The target is a glutathione S-transferase C-terminal domain-containing protein from Sphingosinicellaceae, possibly just one domain of it: MNTRRQYPGFALAADARADVRRVEALWEEGLARFGGPWLAGPDWGAADIMFTPVASRFTTYDVALSPAAEGLRQRLMAHPFMAEWCAAAETEGHVLARYER

The starting binder is a nanobody (VHH): DVQLVESGGGLVNPGGSLRLSCAASGRTFDILLSGWFRQAPGKEREFVVAILSSGSTFDAVSLEGRFTISRDNAKNTVYLQINSLRPEDTAVYYCASLPVDLDDDDRILDYDLYWGQGTLVTVSS

In silico complex, binder last:
Amino acid sequence: MNTRRQYPGFALAADARADVRRVEALWEEGLARFGGPWLAGPDWGAADIMFTPVASRFTTYDVALSPAAEGLRQRLMAHPFMAEWCAAAETEGHVLARYER
Amino acid sequence: DVQLVESGGGLVNPGGSLRLSCAASGRTFDILLSGWFRQAPGKEREFVVAILSSGSTFDAVSLEGRFTISRDNAKNTVYLQINSLRPEDTAVYYCASLPVDLDDDDRILDYDLYWGQGTLVTVSS
């Protein structure tokens, strides 16, 4: 049992929660207006790149999102760019925030 | 309507430092996310670093922490500090922003980024 790990359920500060709500609303609006699967429509673009690190942080802290925003988070985390973003030795830490068995 | 103007580019020696600025003007909406991209001659534009309105920062892993973004909300200005400059950092640096108004979701701007004109950084070899 690895009880020394940091828990992903750590409570977010008020400023961080406000950022989560703002990003969530933006993702919902872009997906609704442009039809997905990416923020500007069918093609991966600069906005998606800029939000990939945000999606990684949402994953690390197990942030609750609406269904549409959660879908985008998962697509961003699955994109090959995400592997490049997390190429450091800490890749296991980011993936670990997903589940503990 | 948002206009972004970069400044601070120039010729520098290897190992040197530069600070780029990106001033936003004319906007009536909050800017949630700002960032820097760069485009070297003959290459695709690539991501460098981003910052949220809260101050949280996100940089490309390949840049090894040499690039630091910051912002001054009172001046609507985003900065890029570039340290330990190398010849491969030679590029046109572009500021990009995603201004949004979360109080009026039906009036959100395009979800394409607003771009500045670019500022050239040349690192002598």

The site is mostly helical. One stretch of the target presents charged residues, including Asp19, Arg22 and Glu29, around Leu26. Beside it lies a hydrophobic surface formed by Ala46, Ala47, Met50, Phe51, Pro53, Val54 and Trp85. The nanobody engages the site with all three CDRs and some framework. Numbering is sequential along each chain and follows no antibody scheme. All structures here are predictions, and each outcome comes from scoring the modelled interface, with nothing measured. Every variant is built on and compared with the best design so far, called the reference.

The first variant changes Asp112 to Thr in CDR3, where the aspartate has no consistent contact with the target. The modelled interface deteriorates, and the starting design remains the reference. The variant cannot be placed reliably. Asp112 might support the loop's shape, but the contacts offer no explanation.

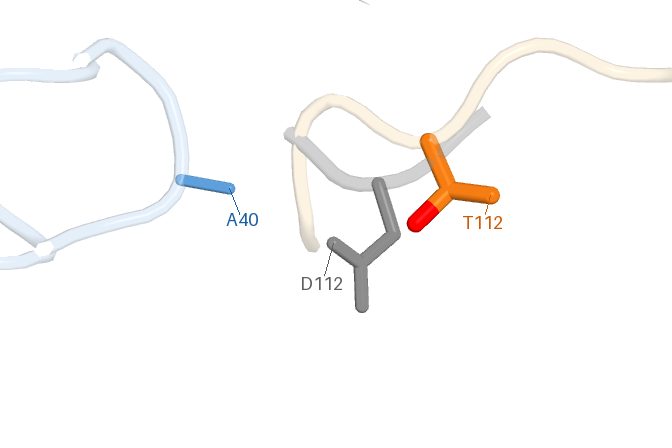
Asp112 to Thr near target Ala40, with the old side chain in gray, the new one in orange and target residues in blue. Dashes in these pictures mark polar contacts in a single prediction; the text goes by what most predictions agree on, which may be fewer bonds.

Gly35 to Asp alters a CDR1 residue that only grazes target Met50. Predicted affinity falls, and no dependable binding pose emerges. A likely reason is that a carboxylate needs both room and water, and this spot beside a hydrophobic surface offers little of either.

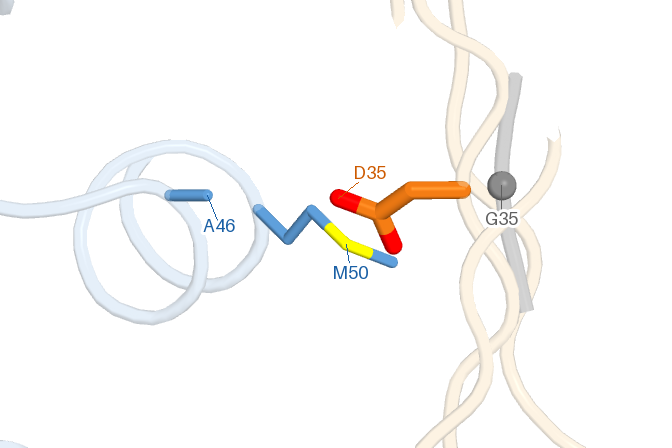
Gly35 to Asp, overlaid on the reference pose, with target Ala46 and Met50.

Also in CDR1, Asp30 to Val replaces a residue that forms a salt bridge with target Arg22. The modelled interface improves greatly, and this becomes the reference. Val30 hardly touches Arg22, but in CDR2, Ser53 and the Ser54 backbone gain hydrogen bonds to target Asp19, and Ser54 packs against target Asp15. Binder Tyr111 loses contact with target Phe34. The benefit seems indirect, with better seating of CDR2 outweighing the lost salt bridge.

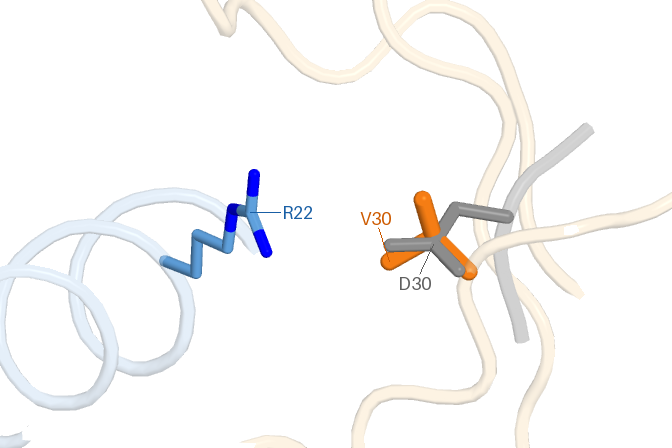
Asp30 to Val beside target Arg22.

The next variant combines Ser53 to Thr with Tyr111 to Gln. Ser53 hydrogen bonds to target Asp19, while Tyr111 in CDR3 lies against target Leu26, Glu29 and Gly30 and bonds to the Gly30 backbone. The pair is far inferior by the score and yields no trustworthy pose. The added methyl could crowd CDR2, or glutamine could be a poor substitute for the ring, and this variant cannot separate the two.

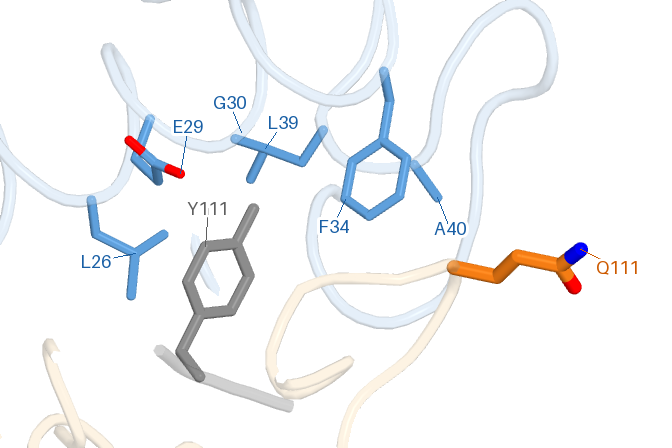
Tyr111 to Gln, overlaid on the reference pose, with target Leu26, Glu29, Gly30, Phe34, Leu39 and Ala40.

Tyr111 to Val changes only the tyrosine, with its packing on target Leu26, Glu29 and Gly30 and its hydrogen bond. Predicted affinity falls sharply. Valine still reaches Leu26 and Glu29 but leaves Gly30 entirely. Contacts shift elsewhere too, and the losses include the salt bridge from binder Asp106 to target Arg22. A short side chain probably cannot anchor CDR3 across this helix.

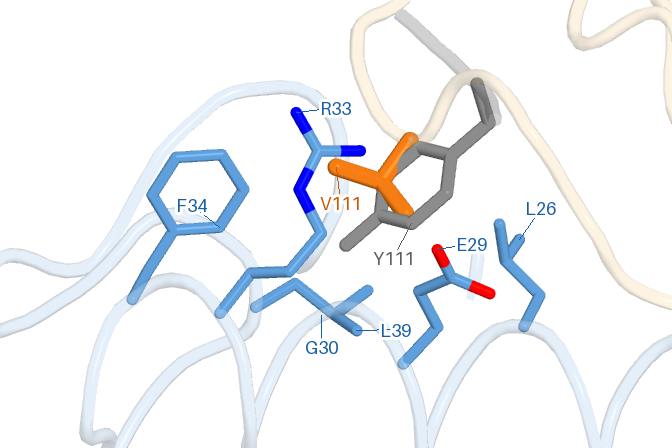
Tyr111 to Val with target Leu26, Glu29, Gly30, Arg33, Phe34 and Leu39.

Two CDR3 replacements come together in Leu98 to Ile and Ile108 to Val. Leu98 rests on target Leu26 and Phe51, and Ile108 on target Ala25 and Glu29. The combination is predicted to improve binding, so both are carried forward. Ile98 now meets target Met50 and Phe51, and Val108 meets target Ala25 and Leu26, although Tyr111 loses its bond to the target Gly30 backbone. The reshaped aliphatic side chains may fit the hydrophobic surface more closely, but neither can be credited alone.

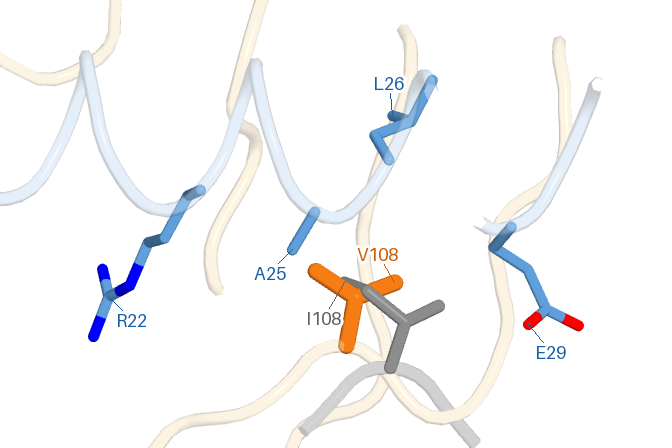
Ile108 to Val with target Arg22, Ala25, Leu26 and Glu29.

Ser56 to Arg changes a CDR2 residue that lightly brushes target Phe10 and Arg57. The modelled interface deteriorates badly. The arginine forms salt bridges with target Asp15 and Asp19 and packs against Ala16, yet binder Ser53 loses its bond to Asp19, and framework Phe47 comes away from target Met50 and Trp85. The new ion pairs appear to displace more valuable contacts.

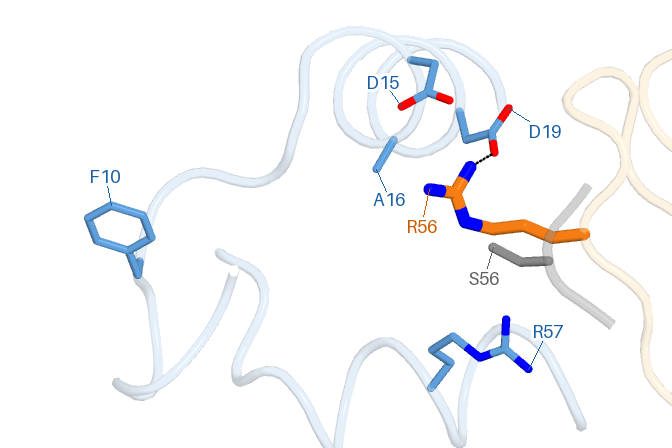
Ser56 to Arg with target Phe10, Asp15, Ala16, Asp19 and Arg57.

Nearby, Ser54 to Arg replaces a serine that touches target Asp15 and hydrogen bonds to Asp19 through both backbone and side chain. This is predicted to impair binding severely, and the complex has no reliable pose. Although the charge suits those acids, arginine is probably too long for a position where a small hydroxyl bonds at close range.

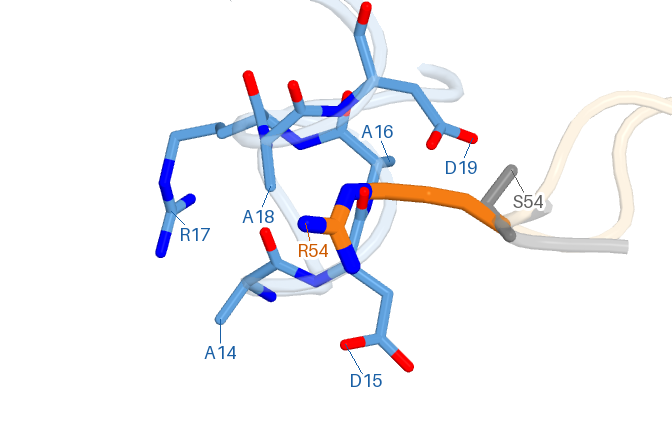
Ser54 to Arg, overlaid on the reference pose, with target Ala14, Asp15, Ala16, Arg17, Ala18 and Asp19.

Leu33 to Trp enlarges a CDR1 side chain that sits against target Met50 and Phe51. By the score, the variant is far inferior. It cannot be positioned with confidence, which suggests that the space leucine fills has no room for an indole.

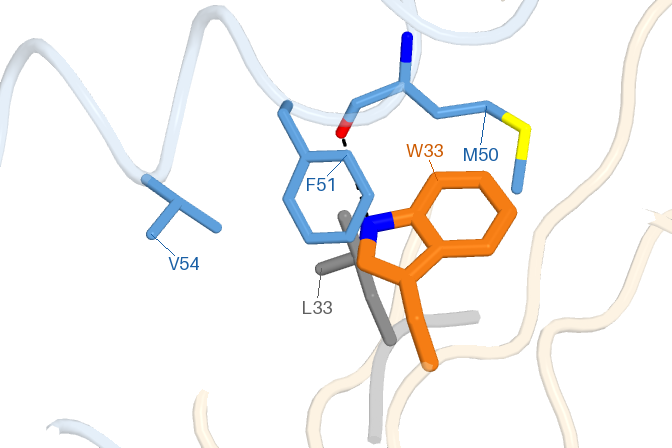
Leu33 to Trp with target Met50, Phe51 and Val54.

Ile98 to Phe changes the CDR3 residue packed against those same two target side chains, Met50 and Phe51. Predicted affinity drops steeply. Phe98 keeps Phe51 but trades Met50 for target Leu26. Despite some gains elsewhere, binder Phe47 loses target Met50 and Trp85, and Asp106 loses its salt bridge to target Arg22. Leucine and isoleucine are both accommodated here, so the bulkier ring may be pushing the surfaces out of register.

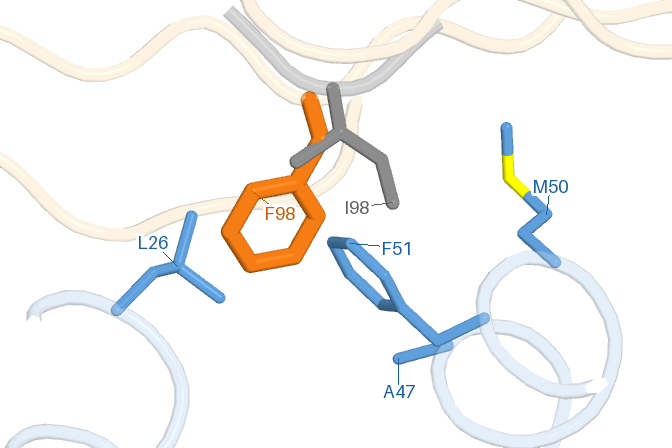
Ile98 to Phe with target Leu26, Ala47, Met50 and Phe51.

Leu102 to Ile moves the branch point of a CDR3 side chain that leans on target Arg22. The score is essentially unchanged, and the reference keeps leucine. Isoleucine makes the same contact, and the binder's Leu109 backbone gains a hydrogen bond to target Arg33. Either isomer seems adequate for packing along the arginine.

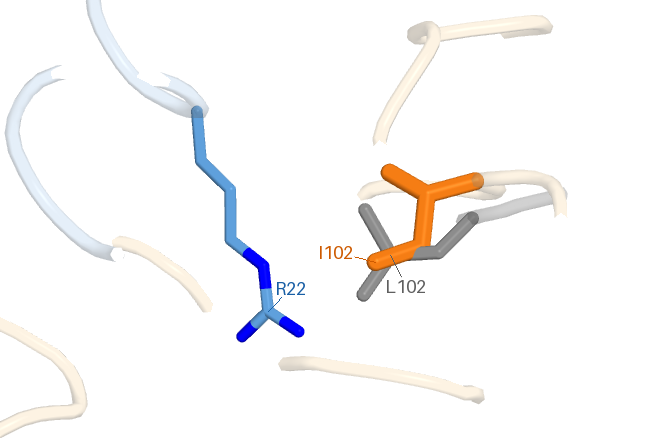
Leu102 to Ile beside target Arg22.

Leu32 to Arg puts a charge in CDR1 where leucine contacts target Arg22, Val23 and Leu26. The modelled interface deteriorates markedly. The nanobody adopts a different pose, with Arg32 against target Trp85, Ala88 and Ala89 and paired with Glu92. Presumably the original spot, hydrophobic and next to another arginine, cannot accept a positive charge.

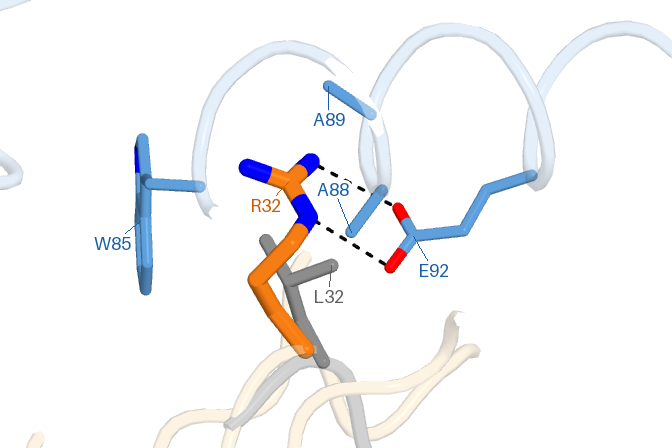
Leu32 to Arg, with the old binder overlaid on the new pose, near target Trp85, Ala88, Ala89 and Glu92.

Tyr111 to Trp replaces the ring that lies over target Leu26, Glu29 and Gly30. Predicted affinity rises, and Trp111 joins the reference. It keeps the packing on Leu26 and Gly30, extends to target Leu39 and Ala47, and hydrogen bonds to Glu29, while its backbone bonds to target Arg33. Together with the valine result, this suggests a broad surface that rewards a large aromatic group with a hydrogen bond donor.

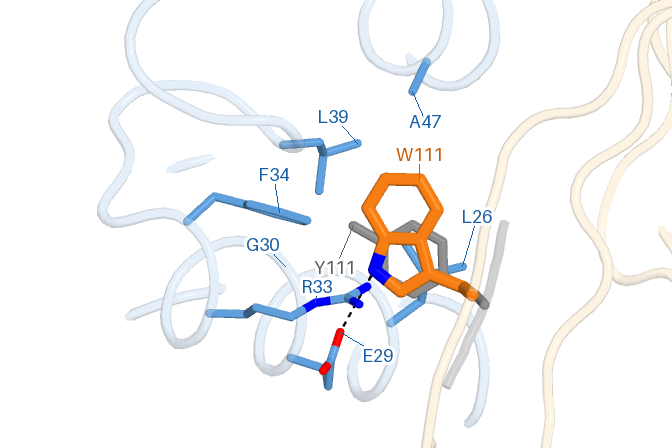
Tyr111 to Trp with target Leu26, Glu29, Gly30, Arg33, Phe34, Leu39 and Ala47.

Another variant pairs Ala50 to Gly in CDR2 with Leu109 to Ile in CDR3. Ala50 has no persistent target contact, and Leu109 only skims target Glu29. Together they are predicted to impair binding greatly. Neither new residue holds a steady contact. Binder Trp111 gains packing on Glu29, but Leu32 loses target Leu26 and Leu52 loses target Asp19. Glycine may loosen the base of CDR2, or isoleucine may distort CDR3, and their shares are unknown.

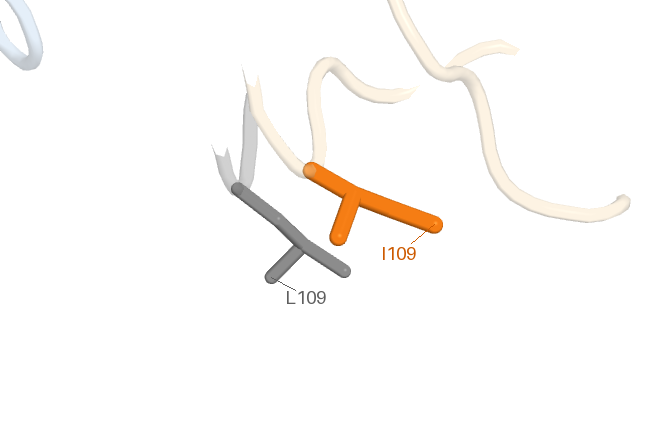
Leu109 to Ile, with no target residue close enough to be drawn.

Phe58 to Tyr adds a hydroxyl to the CDR2 ring resting on target Pro53, Val54 and Arg57. The variant is inferior by the score. Tyrosine touches the same residues, so the contacts do not explain the result, though partly burying a polar group could carry a cost.

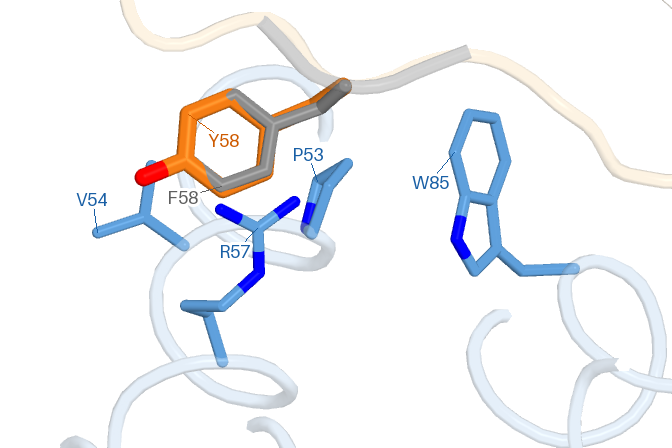
Phe58 to Tyr with target Pro53, Val54, Arg57 and Trp85.

Asp110 to Arg reverses the charge of a CDR3 residue that forms a salt bridge with target Arg33. Predicted affinity holds about level, and Asp110 stays in the reference. Arg110 makes only glancing contact with target Glu29 and Arg33, while Trp111 gains a hydrogen bond to the target Leu26 backbone. The salt bridge may be worth little, or the new bond may offset its loss.

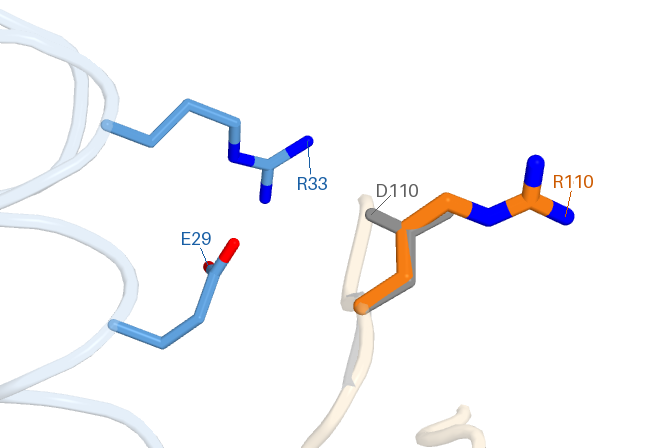
Asp110 to Arg with target Glu29 and Arg33.

Leu109 to Ile is then combined with Asp110 to Arg, changing both the light contact with target Glu29 and the salt bridge to target Arg33. The modelled interface deteriorates. Both new side chains touch the target only faintly, and among several shifts, binder Phe47 loses target Phe81 and Val108 loses target Glu29. Since Arg110 alone is about neutral, Ile109 is the likely liability, at least in this pairing, perhaps because its beta branch constrains the loop.

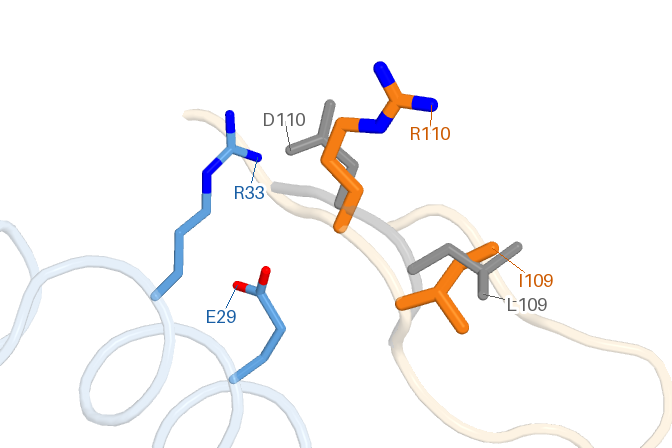
Asp110 to Arg and Leu109 to Ile with target Glu29 and Arg33.

The best design overall carries Asp30 to Val, Leu98 to Ile, Ile108 to Val and Tyr111 to Trp. It has a confidently predicted interface and is far superior to the start by the score: DVQLVESGGGLVNPGGSLRLSCAASGRTFVILLSGWFRQAPGKEREFVVAILSSGSTFDAVSLEGRFTISRDNAKNTVYLQINSLRPEDTAVYYCASIPVDLDDDDRVLDWDLYWGQGTLVTVSS

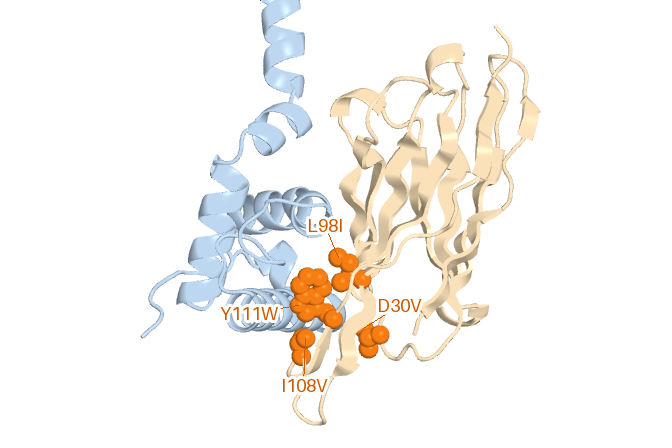
The whole final complex, with the target in pale blue, the binder in pale orange and the side chains that differ from the start as orange spheres.

Against this target, the predictions favor a hydrophobic center with carefully matched sizes. Medium aliphatic side chains at binder positions 33 and 98 cover target Met50 and Phe51, while Leu32 and Val108 cover target Leu26. Framework Phe37 and Phe47 extend the packing around target Met50, with Phe47 reaching Trp85, and position 58 prefers phenylalanine to tyrosine. Extra bulk pays at position 111, where tryptophan offers both reach and hydrogen bonding.

Around that center, the models favor small serines at binder positions 53 and 54 bonding to target Asp19, and valine over aspartate at 30. Binder Asp106 pairs with target Arg21 and Arg22, whereas the salt bridge from Asp110 appears dispensable. The predictions argue against large aromatics at 33 and 98, arginine at 32, 54 or 56, aspartate at 35 and a small side chain at 111. They also favor leaving Ala50, Leu109 and Asp112 alone, even though these binder residues make little or no contact with the target.